Substitutions in a minibinder against ribosomal protein uL24

The target is large ribosomal subunit protein uL24 from Ruegeria pomeroyi.

Target sequence: MAAKLRKGDKVVVLAGKDKGKEGTITSVDPKAGKAVVDGVNIAIRHTRQTQTSQGGRLPKALPIDLSNLALLDKNGKATRVGFRMEGDKKVRFAKTTGDVIDA

Starting binder sequence: DNEEEDEREIRRFFRFATRFLDENGGSIVALARTPEYDEFERFLEENGYSVGETMHRFIDEYEAYRAQ

All structures and changes in binding described here are computed predictions, not measurements.

Problem. The binder's D60 lies against the target's R80 and forms a salt bridge with it. What does D60→V do to the starting design?

Solution. The candidate is expected to be a much weaker binder, so the starting design remains the running best. No reliable bound arrangement emerges. Valine cannot pair with arginine's positive charge, and the missing salt bridge is a likely cause.

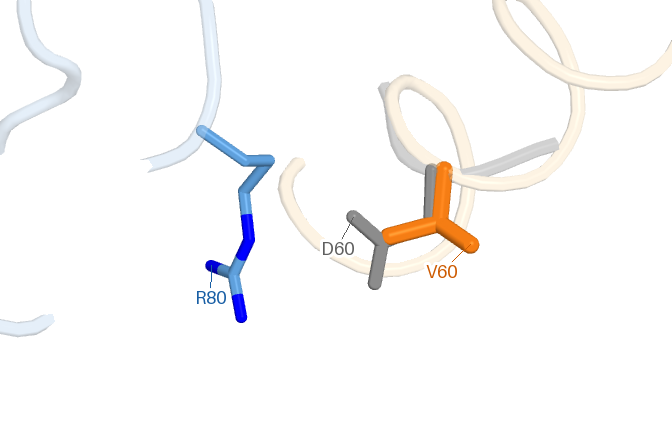
D60→V overlaid on the earlier design's pose, with the old side chain in gray, the new one in orange and target R80 in blue. Each close-up shows one of several predicted models, with close polar atoms joined by dashes; some don't hold up in repeat predictions, and the text doesn't count them.

Problem. R33, in the binder's second helix, hydrogen bonds to the backbone of target G20. How does R33→P fare?

Solution. A far weaker binder is expected, and R33 stays. The candidate cannot be placed on the target with confidence. Proline lacks the amide hydrogen that a helix uses, so a distorted backbone may matter more than the lost contact.

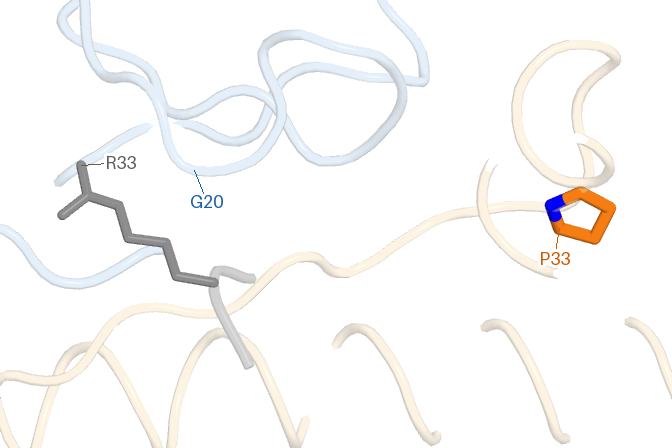
R33→P overlaid on the earlier design's pose, beside target G20.

Problem. The binder's A32 only grazes target K19 and G20. What follows from A32→E?

Solution. This candidate is expected to be a much weaker binder and is dropped. Its position on the target is uncertain. Although a nearby lysine might seem to invite an acid, there is probably too little room here for glutamate.

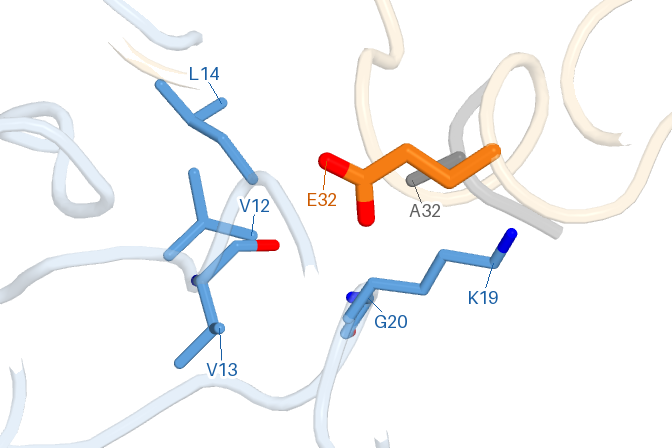
A32→E with target V12, V13, L14, K19 and G20.

Problem. G52, in the binder's fourth helix, makes a backbone hydrogen bond to target N68. What is the effect of G52→F?

Solution. The prediction is a much weaker binder, so glycine is retained. No convincing complex forms in the model. Having no side chain presumably lets glycine bring the backbone close to N68, whereas a phenyl ring would hold the surfaces apart.

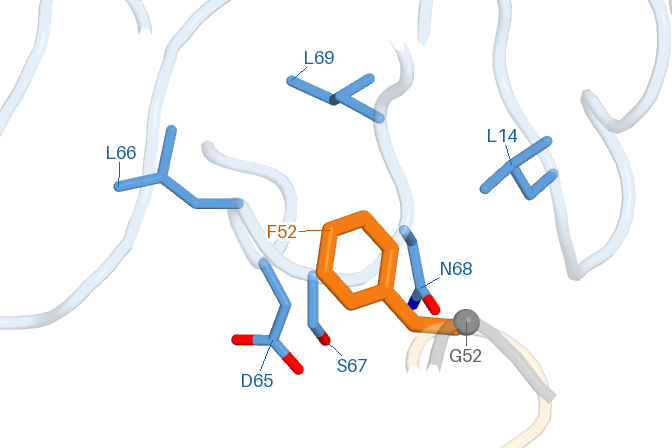
G52→F overlaid on the earlier design's pose, with target L14 and D65 through L69.

Problem. The binder's E63 hydrogen bonds to target T79 and the backbone of R80, and rests against T96. How does E63→I compare?

Solution. It is expected to be a stronger binder and becomes the running best. I63 packs against target T79, R80 and T96, suggesting that the threonine methyl groups and arginine's carbon chain suit a nonpolar partner. The gain comes even though binder V29 loses contact with target V12, and binder R33 loses its bond to target G20.

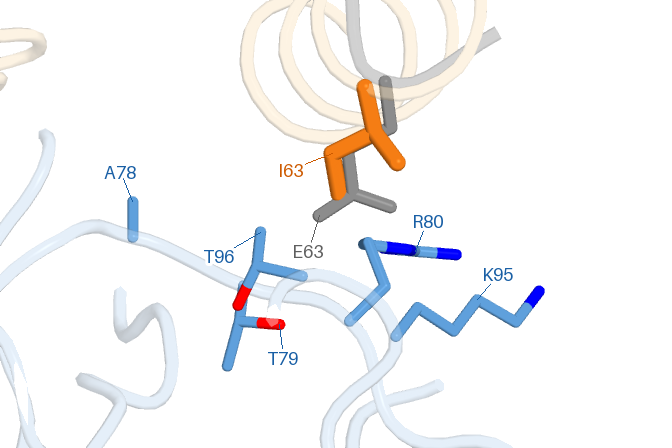
E63→I with target A78, T79, R80, K95 and T96.

Problem. D38, in the binder's third helix, forms a salt bridge with target K19. What happens when D38→E lengthens the side chain?

Solution. Predicted binding is about the same, and the running best keeps D38. Glutamate touches K19 without making the salt bridge. That bridge may be dispensable because binder E41 also pairs with this lysine.

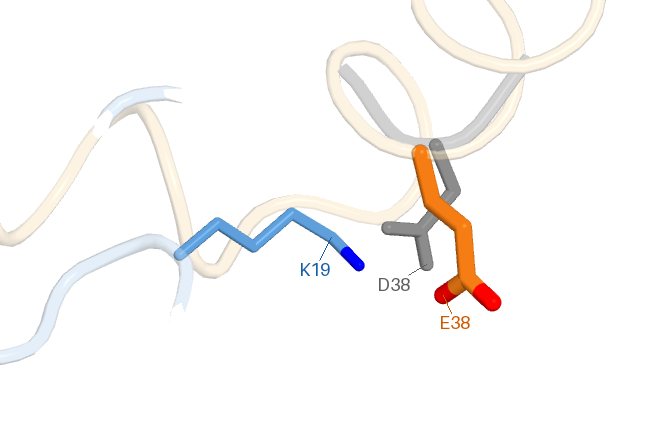
D38→E beside target K19.

Problem. The binder's I63 sits against target T79, R80 and T96. What does I63→D do?

Solution. A weaker binder is expected, so I63 stays. The short, charged aspartate only skims these residues and A78, and the lost packing probably contributes. Binder H56 also loses its contacts with target R80, binder G25 loses a backbone hydrogen bond to target K77, and binder R66 comes near the like charge of K77. Binder V29 regains contact with target V12, evidently without making up the difference.

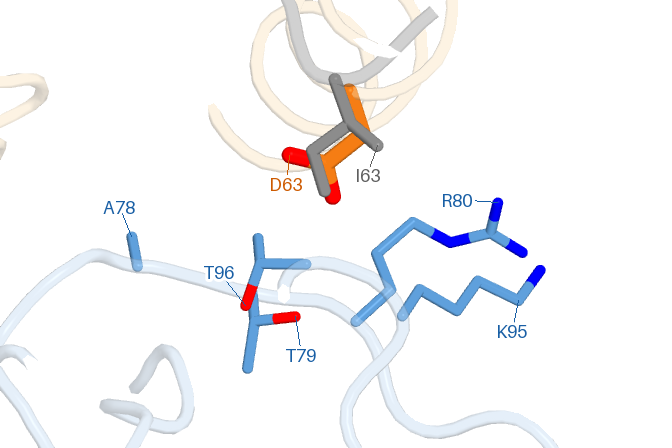
I63→D with target A78, T79, R80, K95 and T96.

Problem. Binder D60 still packs and pairs with target R80. What comes of D60→L, which keeps a similar branched shape without the charge?

Solution. The candidate is expected to be a far weaker binder and is set aside. L60 makes only glancing contact with target R80 and K95. The hydrogen bonds from binder H56 to target R80 and from binder G25 to target K77 vanish, as does binder I63's contact with target T79. Together with the valine result, this suggests that the acid holds R80 in place for neighboring contacts.

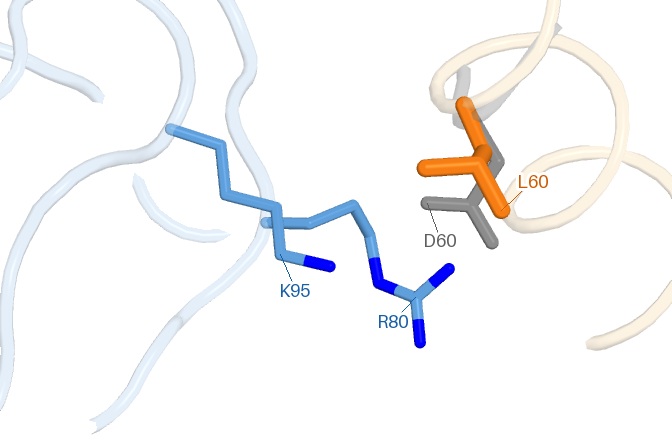
D60→L with target R80 and K95.

Problem. The binder's H56 touches target L14, A70 and R80, and hydrogen bonds to R80 and the backbones of S67 and L69. How does H56→W fare?

Solution. A much weaker binder is predicted, leaving the running best as it is. Tryptophan keeps the bonds to S67 and L69 and lies against target K4 and R80, but gives up L14, A70 and the hydrogen bond to R80. Elsewhere, binder V29 gains contact with target V12, and binder G25 loses its bond to target K77. The larger ring probably cannot settle where histidine does.

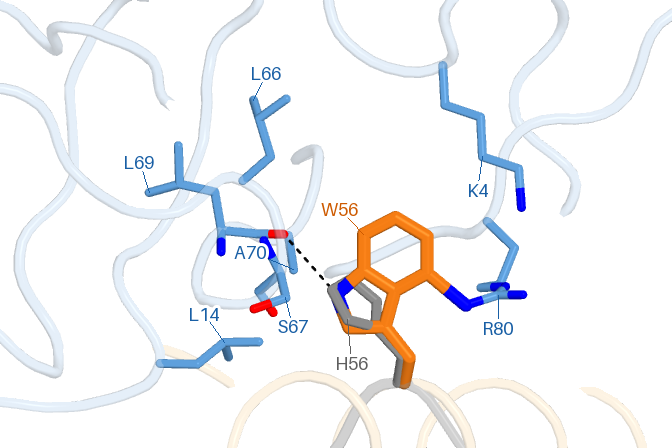
H56→W with target K4, L14, S67, L69, A70 and R80.

Problem. Binder D38 pairs with the charge of target K19. What is the result of placing an aromatic ring there with D38→Y?

Solution. The candidate is expected to bind about as well as the running best and is not adopted. Tyrosine merely brushes K19. As with glutamate, losing this salt bridge seems to cost little.

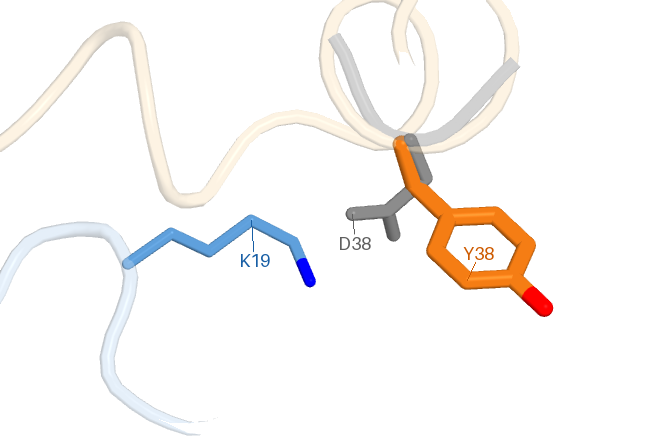
D38→Y beside target K19.

Problem. Binder H56 lies among target L14, A70 and R80, with hydrogen bonds to S67, L69 and R80. What does H56→Q change?

Solution. Expected binding is essentially unchanged, and H56 remains. Glutamine preserves those hydrogen bonds and the contact with L14, though it no longer packs against A70 or R80. Set beside tryptophan, this suggests that modest size, contact with L14 and the bond to R80 matter more than having a ring.

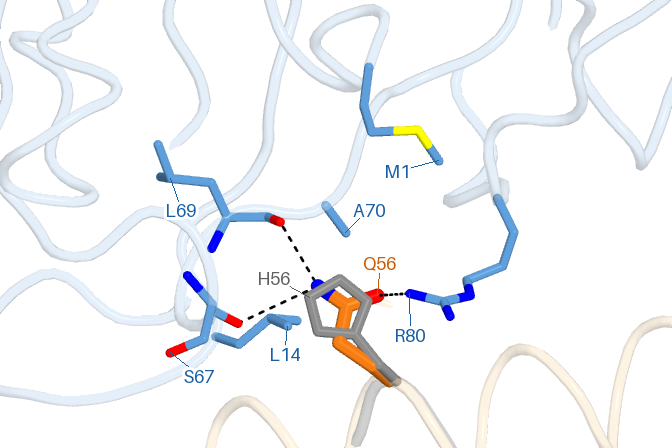
H56→Q with target L14, S67, L69, A70 and R80.

Problem. I28, in the binder's second helix, rests on target V12 and A78. How does I28→M compare?

Solution. A stronger binder is expected, and M28 joins I63 in the running best. Methionine keeps these contacts and also reaches target L14, while binder G25 loses its backbone bond to target K77. The longer, more flexible side chain plausibly covers this nonpolar patch more fully.

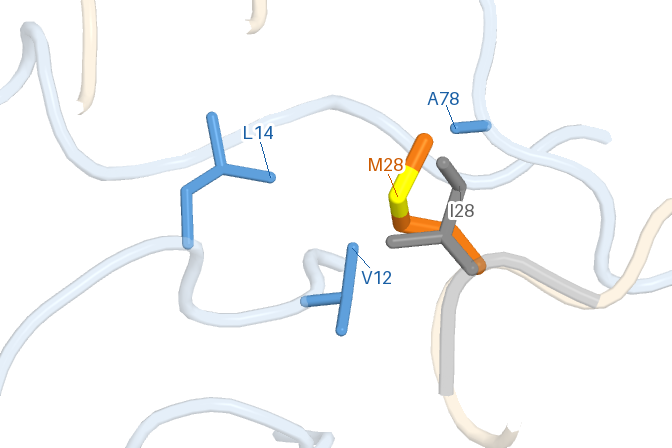
I28→M with target V12, L14 and A78.

Problem. R66, near the end of the binder's fourth helix, has no lasting contact with the target. What does R66→L do?

Solution. The candidate is expected to be neither a stronger nor a weaker binder, so R66 is kept. Leucine does not engage the target either, which probably explains why removing the charge matters so little.

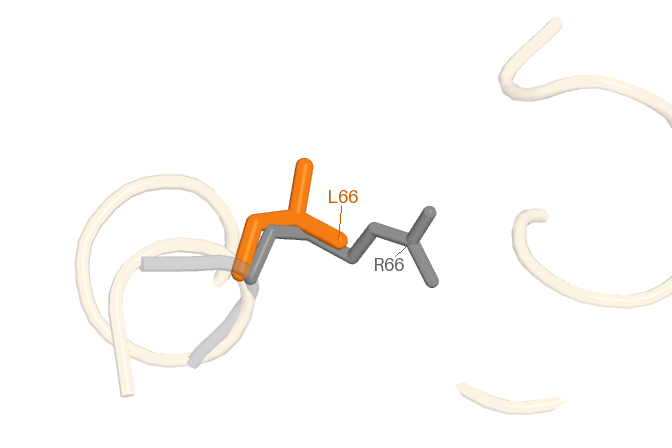
R66→L, with no target residue near enough to be drawn.

Problem. The binder's I59 packs against target A78, T79 and R80. What follows from I59→H?

Solution. This is expected to be a much weaker binder, and the substitution is discarded. The model finds no dependable placement, so new contacts cannot be read. A flat, polar ring is probably a poor replacement for isoleucine's hydrocarbon against this loop.

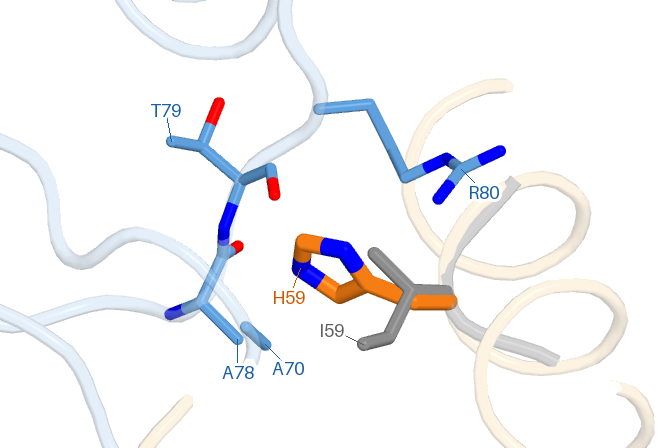
I59→H overlaid on the earlier design's pose, with target A70, A78, T79 and R80.

Problem. F16, in the binder's first helix, makes no consistent contact with the target. What is the effect of F16→W?

Solution. Binding is predicted to stay about level, and F16 is retained. Tryptophan also stays out of the interface. Binder M28 loses its packing against target V12 and L14 at no evident cost, which the contacts do not explain and which makes the proposed reason for methionine's benefit less certain.

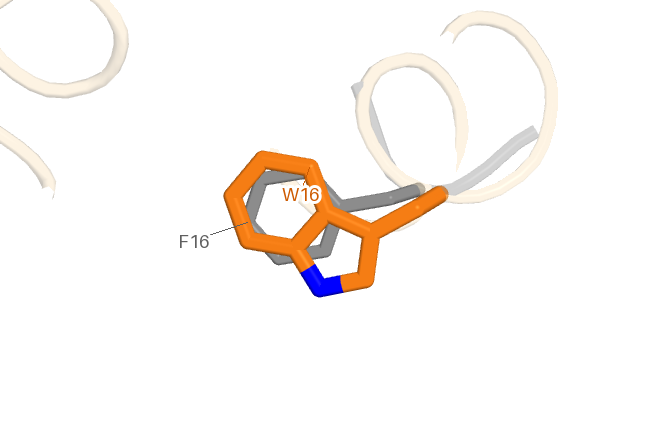
F16→W, with no target residue close enough to show.

Problem. In the running best, binder V29 touches target V12 and E22. How does V29→S fare?

Solution. The candidate is expected to be a stronger binder, and S29 is carried forward with M28 and I63. Serine hydrogen bonds to the backbone of target G20 and lies against G20 and E22. Binder A32 now packs against target K19, and binder R33 against G20. The small polar side chain appears both to supply a bond and to let the helix settle closer.

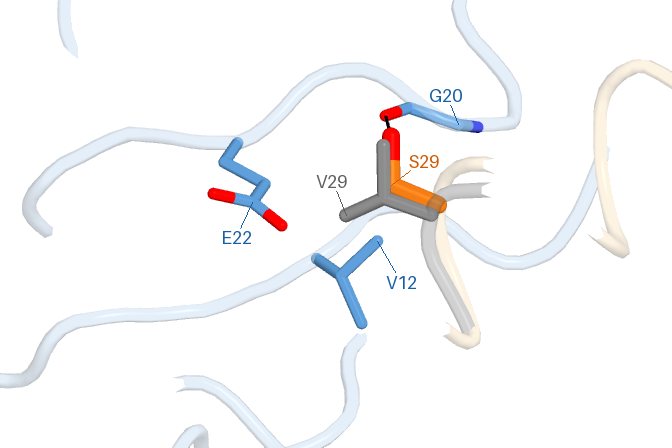
V29→S with target V12, G20 and E22.

Problem. The neighboring binder residue, A30, has no regular partner on the target. What comes of A30→E?

Solution. A comparable binder is expected, and the running best keeps A30. Glutamate finds no stable partner either. The position probably faces solvent, where extra length and charge are easily accommodated.

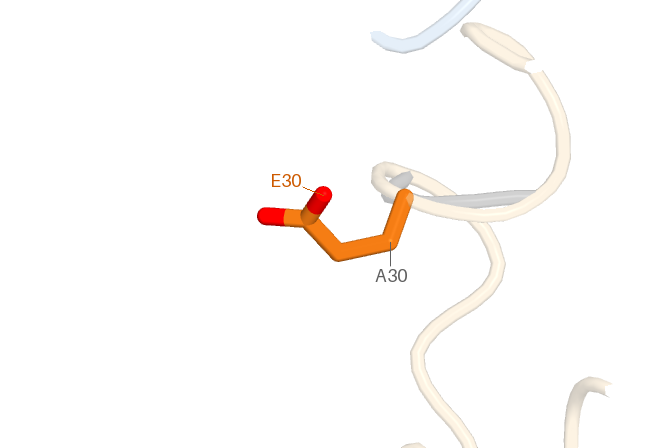
A30→E, with no target residue within drawing range.

Problem. Binder A32 now rests against target K19. What does A32→K do?

Solution. The expectation is a far weaker binder, so alanine stays. No trustworthy bound structure is obtained. Repulsion from K19 could contribute, but glutamate also fares badly here, making lack of space the simpler explanation for both.

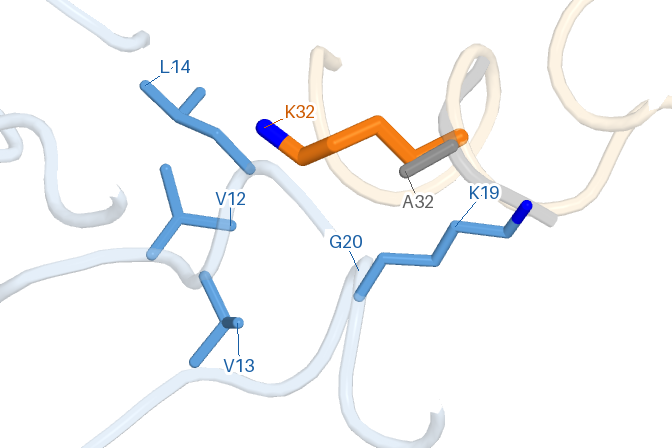
A32→K with target V12, V13, L14, K19 and G20.

The best design overall combines I28→M, V29→S and E63→I. It is expected to be a much stronger binder than the starting design, and its interface is modelled with confidence.

Final binder sequence: DNEEEDEREIRRFFRFATRFLDENGGSMSALARTPEYDEFERFLEENGYSVGETMHRFIDEYIAYRAQ

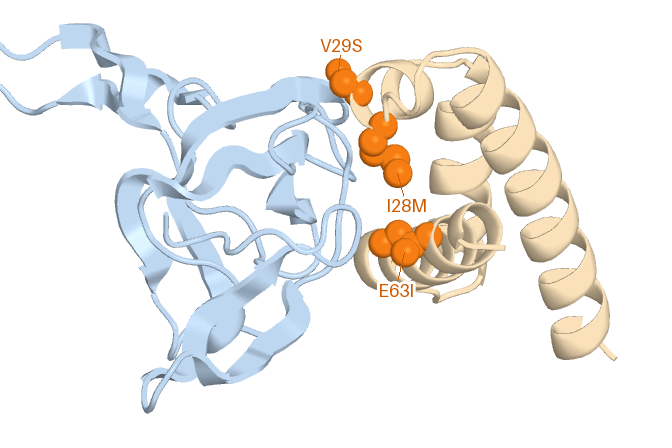
The final complex, with the target in pale blue, the binder in pale orange and the side chains that differ from the start as orange spheres.

Around the target's R80, the predictions favor a mix of charge pairing, hydrogen bonding and nonpolar packing from the binder's fourth helix. That means aspartate at 60 for the salt bridge, and isoleucines at 59 and 63, which between them cover target A78, T79, R80 and T96. At binder position 56, either histidine or glutamine can bond to R80 and the backbones of S67 and L69 while touching L14.

Around target V12, L14 and G20, they favor a closely seated second helix, with a flexible nonpolar methionine at 28, a small hydrogen bonding serine at 29 and a compact alanine at 32. Binder Y37 and E41 engage the target loop from L14 to K19, and binder V51 and M55 cover target A15 and L14, though no candidate tests these positions. Binder positions 16, 30, 38 and 66 accept the substitutions tried with little predicted effect.

The predictions argue against bulky side chains where the binder comes close, at A32, G52 and H56, and against proline at 33. They also disfavor trading the acid at 60 for a hydrocarbon, or the isoleucines at 59 and 63 for polar side chains.